# A nanobody against the ribonuclease VapC

The nanobody covers a surface of the bacterial ribonuclease VapC formed by several helical stretches and their neighbouring loops. Aromatic and aliphatic side chains lie there among both acidic and basic ones.

Target sequence: MIVVDSSVWIDYFTGKNSPGVEKLDSLLGEELLAIGDLILVEVLQGFRADKDFRQARKLLLSLTVVNMLDTTIALKSAANFRTLRKKGITVRKTIDAIIATYCIENKITLLHSDKDFHPFHKYLKLKSAVAGT

Starting nanobody: EVQLVESGGGLVQPGGSLRLSCAASGFIFRRAPLSWVRQAPGKGLEWIGEIHPNGGTNYNPSLKSLVTISRDNSKNTLYLQMNSLRAEDTATYYCTAGRLRYGSEEPSPDYWGQGTTVTVSS

In silico complex, binder last:
Amino acid sequence: MIVVDSSVWIDYFTGKNSPGVEKLDSLLGEELLAIGDLILVEVLQGFRADKDFRQARKLLLSLTVVNMLDTTIALKSAANFRTLRKKGITVRKTIDAIIATYCIENKITLLHSDKDFHPFHKYLKLKSAVAGT
Amino acid sequence: EVQLVESGGGLVQPGGSLRLSCAASGFIFRRAPLSWVRQAPGKGLEWIGEIHPNGGTNYNPSLKSLVTISRDNSKNTLYLQMNSLRAEDTATYYCTAGRLRYGSEEPSPDYWGQGTTVTVSS
């Protein structure tokens, strides 16, 4: 299973051609592709026209949807945040820690173009799908 | 320039099958949501179904058992397979394409082909 972060989804919907978007294009139509509920929030909130929002929602809900946050993941995300802080790394967004922790705990590869995930790859065994690790 | 060109229409006997094609150009086909719509003589537009960039489909419930929508992103071509055709399936069949606009308040336009005519003789 591969989870695609909002950084890649946003590039996809803006029409960019990047290594992350090219990988996403190749994964669309494969059952390995999933979207997290937290990622749905980040992506869908950026559609300003109702028509575009509804069309994007239809596409994203046609994928496997996973619920990323529960009590177990919340506790492990907080622990991971504290671990990185002890190494001198401040995680800038709580949602990134939750997404990364979900993927680590479920042994799921994350496709992203956001270097804020790099410490999770380097120190916490997050798997990344695109060479930018 | 966006172009959508339907083909494969014609005369078919009741109970027969037909595959329509829609050749597309002028946009990023693999990222476009695509649909089929038909209009029987003297009737309004009837939505048949849609296919998302990931290949996921939604169908008009009344037609779901009779039709299959597919896409070939390598050929920029949308397909409509129709089975067990009846006289009431006589119509002009259109393909449409949308384009999503992220971050814009102006809604995306829809593009339409010229249509292909299917006649089911009873």

Every complex described here is a computed model, and every binding outcome is predicted from it rather than measured. Numbering runs sequentially along each chain, not by an antibody scheme. Each round makes substitutions in the working design, the best nanobody so far.

## CDR3 and CDR1 against the target's helices

Q: In round 1, what do Y102F and P109M do in CDR3?

A: Predicted affinity is lower, so the starting nanobody remains the working design. Binder Y102 lies among target I10, F13, T14, V43, G46 and F47, and hydrogen-bonds to the V43 backbone. Phenylalanine keeps most of this packing but loses V43 altogether. Binder P109 only grazes target K51, and methionine finds no lasting partner. The missing hydroxyl is a plausible cause, though the two substitutions are not tested apart.

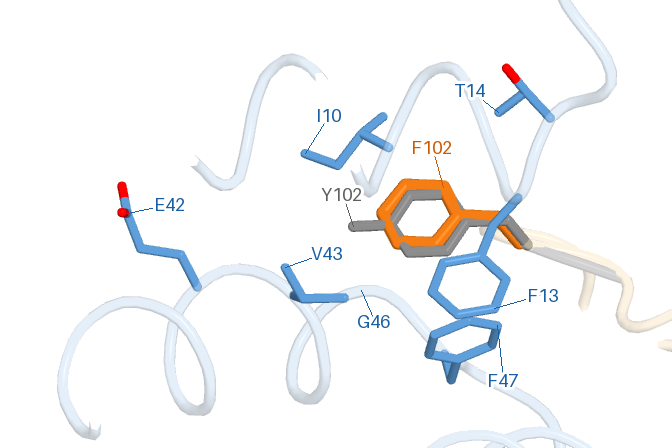
Y102F, with the old side chain in gray, the new one in orange and target residues, including F13, V43 and F47, in blue. Here and below, any dashes link polar atoms that lie close in one sampled model; the text goes by what most predictions agree on, which may be fewer bonds.

Q: Round 2 pairs R31K in CDR1 with L100M in CDR3. How does it fare?

A: It scores far below the working design and is dropped. Binder R31 rests on target Y12, hydrogen-bonds to N17 and the K16 backbone, and forms a salt bridge with D25. Binder L100 fits against target F13, D52, Q55 and A56. Both substitutions are conservative, yet the variant cannot be placed reliably on the target, so no new contacts are available to explain the drop.

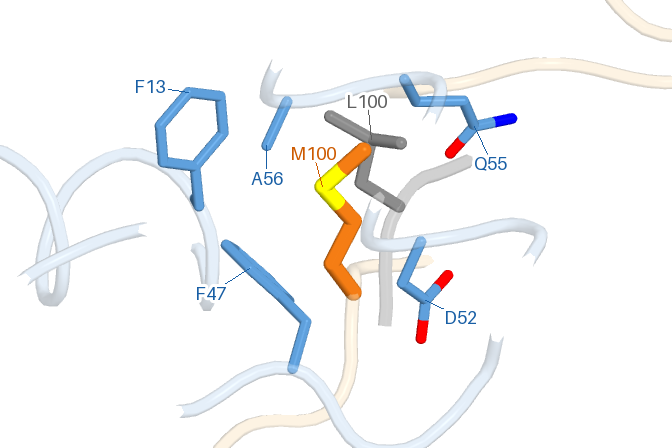
L100M with target F13, F47, D52, Q55 and A56.

Q: What follows from S108R and P109V in CDR3 in round 3?

A: The modelled interaction gets weaker, and neither is kept. Binder S108 hydrogen-bonds to target D52 and, through its backbone, to K51. Arginine instead lies against K51, where the two positive charges probably repel. Binder V109 makes no lasting contact, and nearby P107 also loses its packing against that lysine.

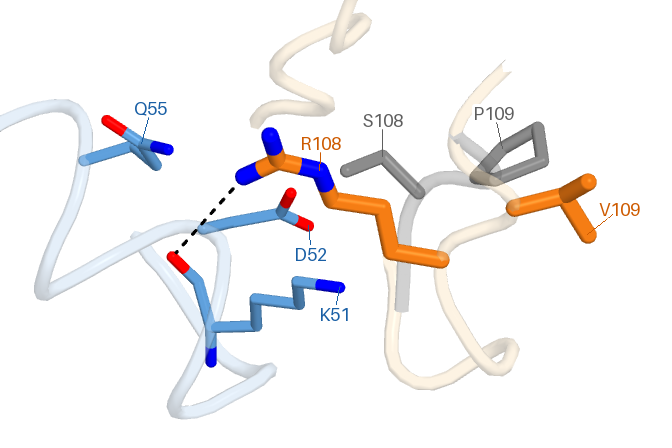
S108R and P109V with target K51, D52 and Q55.

Q: How does P33F in CDR1 compare in round 4?

A: Predicted affinity is higher, and F33 enters the working design. Proline only brushes target Q55, whereas phenylalanine lies against both Q55 and L59, one helical turn apart. The ring probably helps by covering nonpolar surface beyond proline's reach. Elsewhere, binder L100 trades target D52 for F47, and binder N54 loses touch with target L63.

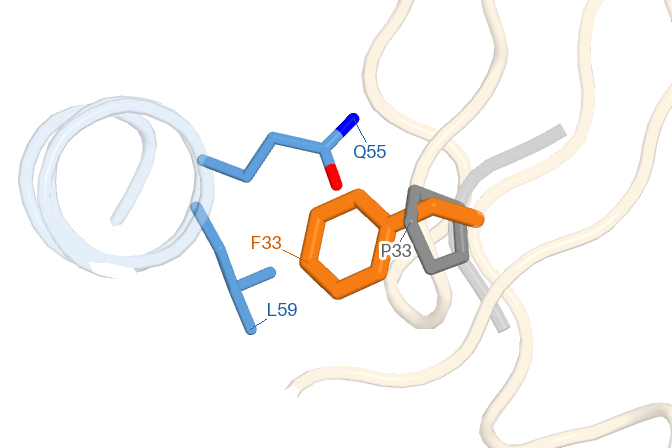
P33F with target Q55 and L59.

Q: What happens with L100G in CDR3 in round 5?

A: The modelled interface deteriorates sharply, so leucine stays. Its side chain sits among target F13, F47, Q55 and A56, while glycine merely skims F13, T14 and G15. Further along the binder loop, S104 loses its backbone bond to target A49, and P107 leaves target K51. Leucine appears both to fill a largely hydrophobic space and to position the loop.

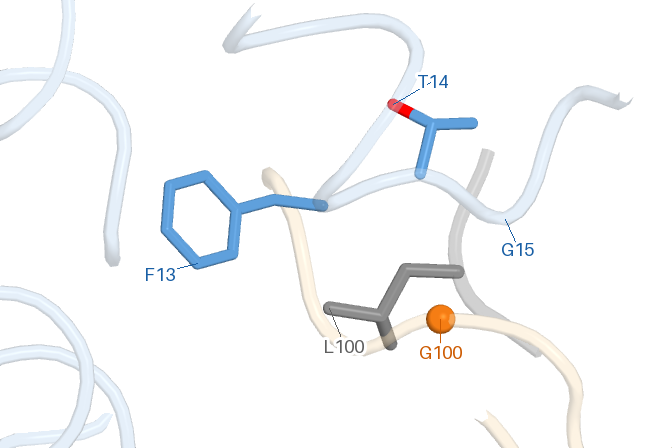
L100G with target F13, T14 and G15, the old binder laid onto the new pose.

## Charged residues and the target loop around R48

Q: Round 6 combines E50L in CDR2 with S104N in CDR3. What is the result?

A: The pair underperforms in silico and is set aside. Binder E50 forms a salt bridge with target K58, which uncharged leucine cannot replace. Binder S104 bonds backbone to backbone with target A49, while asparagine bonds to R48 instead. Binder F33 also loses its packing on target Q55 and L59. Any of these losses could contribute.

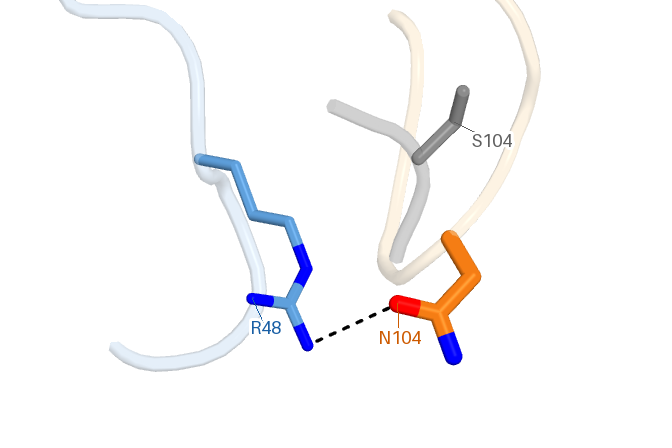
S104N with target R48, the old binder laid onto the new pose.

Q: Where do R31G in CDR1 and G103S in CDR3 leave the design in round 7?

A: The variant scores below the working design, which stands. Glycine at binder position 31 gives up the bonds to target N17 and D25 and hardly reaches Y12. Binder S103 retains the backbone bond to target G46 but not the one to R48. Both substitutions remove polar contacts, so neither can take the blame alone.

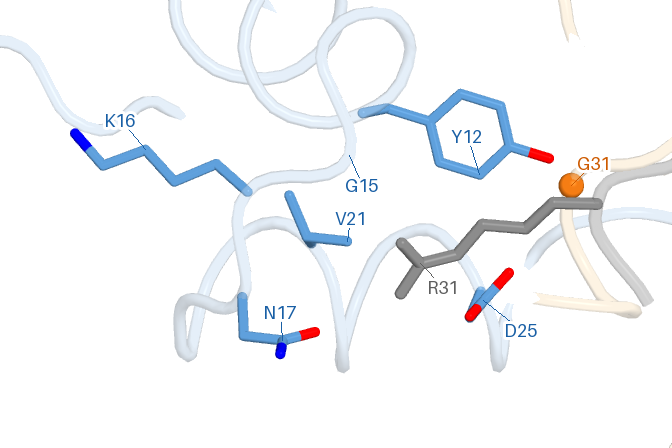
R31G with target residues including Y12, N17 and D25.

Q: What does G103I do by itself in round 8?

A: Predicted affinity is much lower, and glycine is retained. Isoleucine keeps the backbone bond to target G46 and adds packing against G46 and R48, but like serine it loses the hydrogen bond to R48. Binder E50 also loses its salt bridge, and binder Y102 parts from target F13. A bulky side chain at this point in CDR3 may shift how the whole nanobody sits.

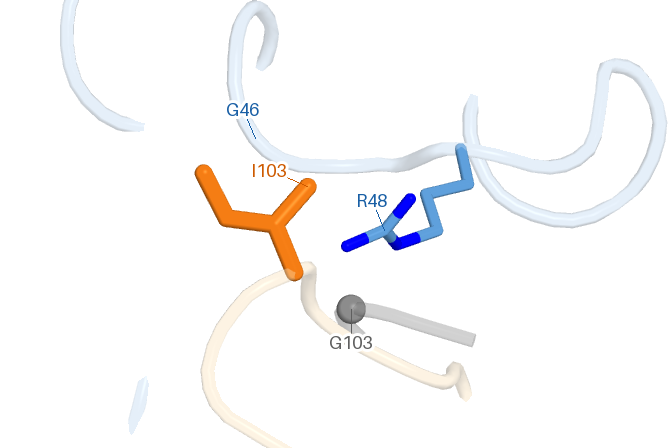
G103I with target G46 and R48.

Q: How does E50R in CDR2 turn out in round 9?

A: The modelled interaction weakens, so glutamate remains. The salt bridge to target K58 gives way to a positive charge beside that lysine. Together with round 6, this suggests that the position favors an acid.

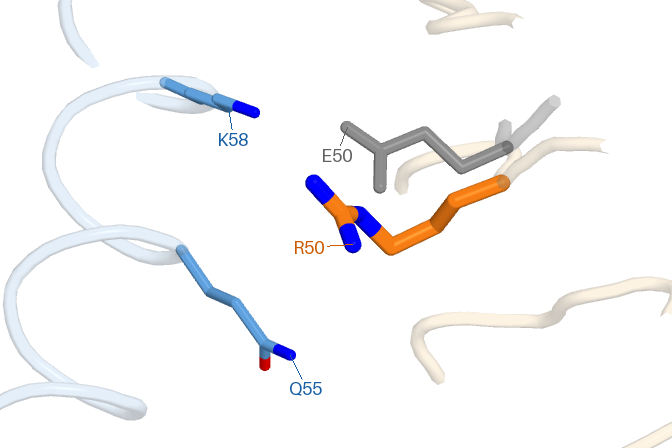
E50R with target Q55 and K58.

## Along the target helix from K51 to S62

Q: Round 10 brings L100Q and D110W into CDR3. What is the effect?

A: The modelled interface deteriorates, and both are discarded. Glutamine touches all of leucine's target partners plus D52, but puts a polar amide beside F13 and F47. Tryptophan lies against target K51 and Q55 at the cost of the aspartate's salt bridge to K51. Either chemical mismatch could outweigh the added packing.

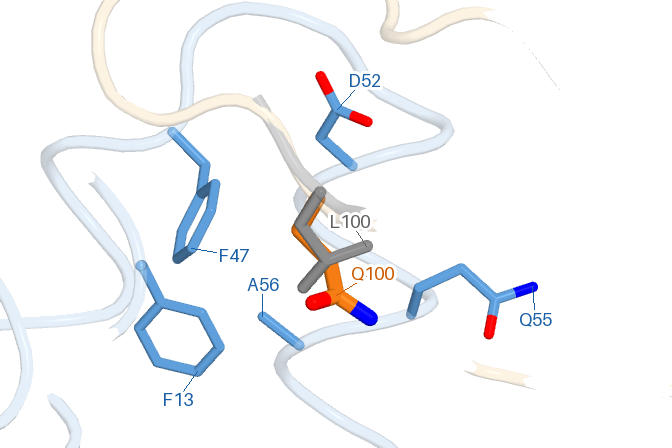
L100Q with target F13, F47, D52, Q55 and A56.

Q: What comes of F33L in CDR1 and P107K in CDR3 in round 11?

A: The variant underperforms by a wide margin in silico and is not kept. Binder L33 still reaches target Q55 but no longer L59. Binder P107 rests against target K51, whereas lysine holds no stable contact, and binder S108 loses its backbone bond to target D52. Shorter reach at position 33, a looser CDR3 or added positive charge near target K51 could each play a part.

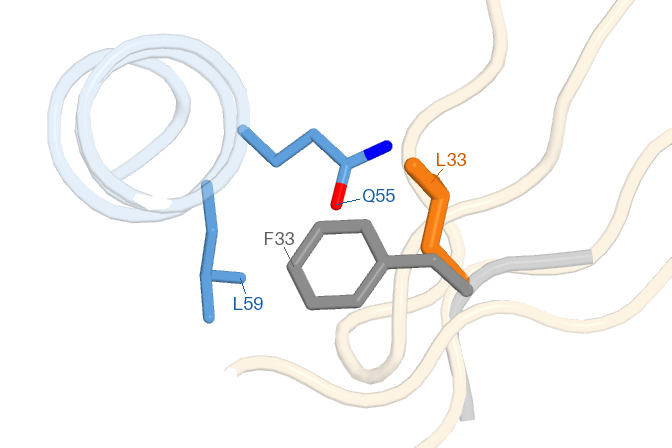
F33L with target Q55 and L59.

Q: How do G56V in CDR2 and S108G in CDR3 fare in round 12?

A: Together they outperform the working design in silico, and both are carried forward alongside F33. Binder G56 has no regular partner, while valine reaches target S62. Binder G108 gives up serine's side-chain bond to target D52 but keeps the backbone bonds to K51 and D52, so the hydroxyl seems dispensable. The gain may come from the new packing, from glycine's backbone freedom or from both.

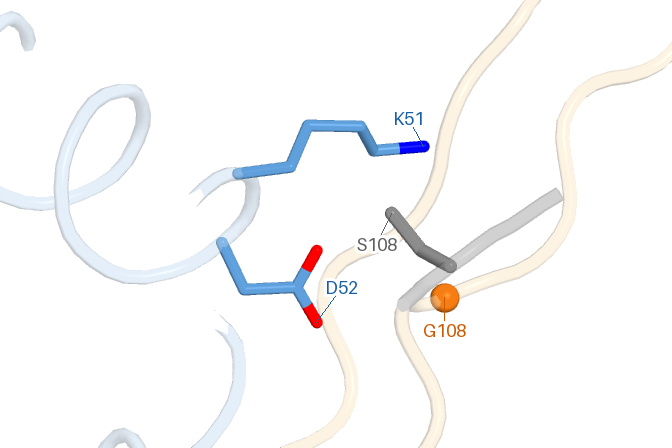
S108G with target K51 and D52.

## CDR1, CDR2 and their neighbours

Q: What does R31Y in CDR1 do in round 13?

A: The modelled interaction gets much weaker, so arginine stays. Tyrosine lies against target Y12 and V21 but makes none of arginine's bonds to K16, N17 and D25. Packing apparently cannot replace that polar network. The variant with glycine here in round 7 falls less far, so the rigid ring may carry a cost of its own.

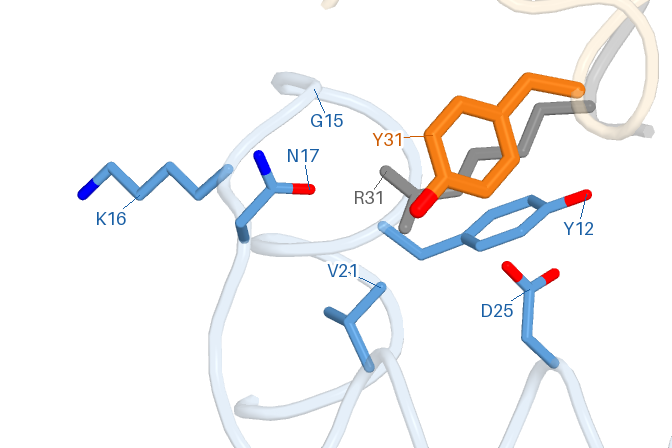
R31Y with target residues including Y12, K16, N17, V21 and D25.

Q: How does N54L in CDR2 compare in round 14?

A: Predicted affinity is about the same, and the working design keeps asparagine. Both side chains touch target L28 and L59. Leucine exchanges a hydrogen bond to target S62 for packing against L63, and the two effects seem roughly to cancel.

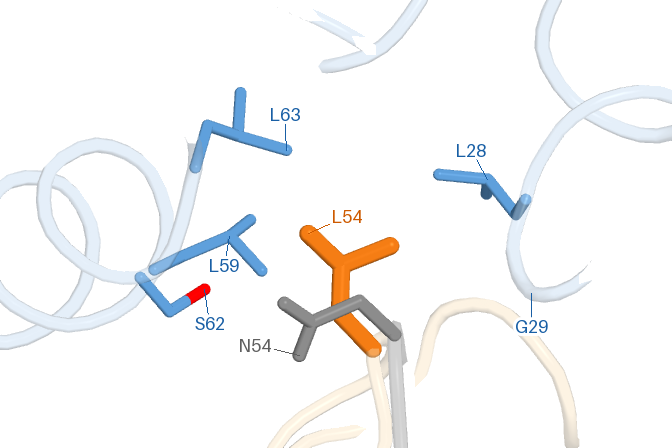
N54L with target residues including L28, L59, S62 and L63.

Q: Round 15 pairs F33S in CDR1 with S104Y in CDR3. What happens?

A: The variant scores far below the working design and is dropped. Beforehand, binder F33 covers target Q55 and L59, and binder S104 bonds to the backbone of target A49. The variant has no dependable modelled position, so its contacts are unknown. Losing the ring at 33 or crowding the loop at 104 are both possible causes.

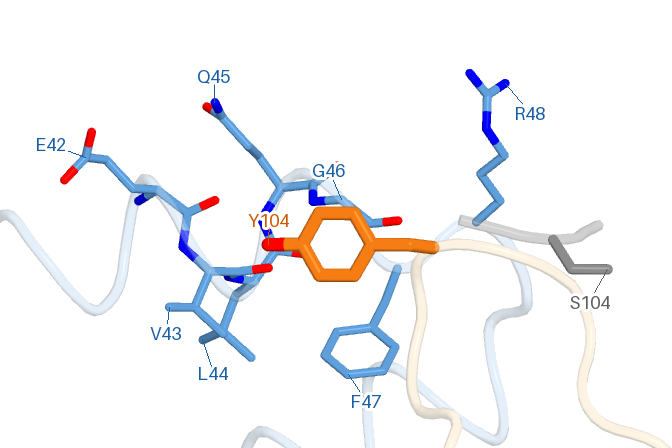
S104Y with target E42 through R48, the variant laid onto the earlier design's pose.

## The whole interface

The best design is that of round 12, carrying P33F, G56V and S108G. Its predicted affinity is far higher than the starting nanobody's, and its interface is modelled with confidence.

Final nanobody: EVQLVESGGGLVQPGGSLRLSCAASGFIFRRAFLSWVRQAPGKGLEWIGEIHPNGVTNYNPSLKSLVTISRDNSKNTLYLQMNSLRAEDTATYYCTAGRLRYGSEEPGPDYWGQGTTVTVSS

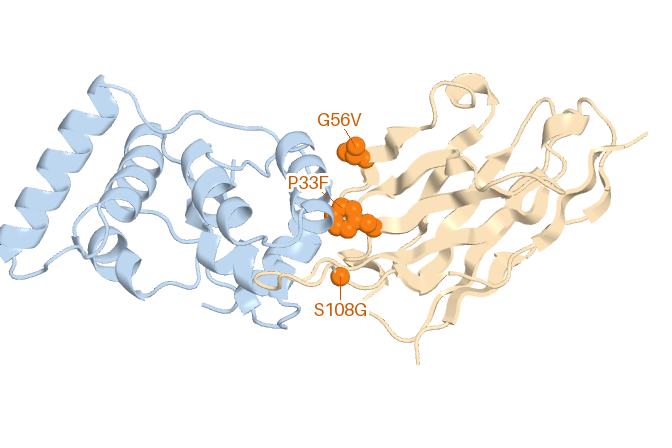
The final complex, with the target in pale blue, the binder in pale orange and the side chains that differ from the start as orange spheres.

The predictions favor a hydrophobic centre, with binder L100 and Y102 against target F13 and F47, the tyrosine also bonding to the target's V43 backbone, and binder F33 spanning target Q55 and L59. Around it they favor complementary charges: binder R31 facing target D25, binder E50 facing target K58 and, less certainly, binder D110 facing target K51. Binder R30 and E105 add salt bridges to target D25 and R48, but are never varied.

Where CDR3 bonds through its backbone, the models prefer small residues, most clearly G103 and probably S104. Binder V56 and G108 are favored as a pair, and position 54 accepts asparagine or leucine. The predictions argue against positive charge beside target K58 and probably K51, bulk at binder position 103, shrinking the side chains at 33 or 100, and trading the polar bonds of binder R31 for packing alone.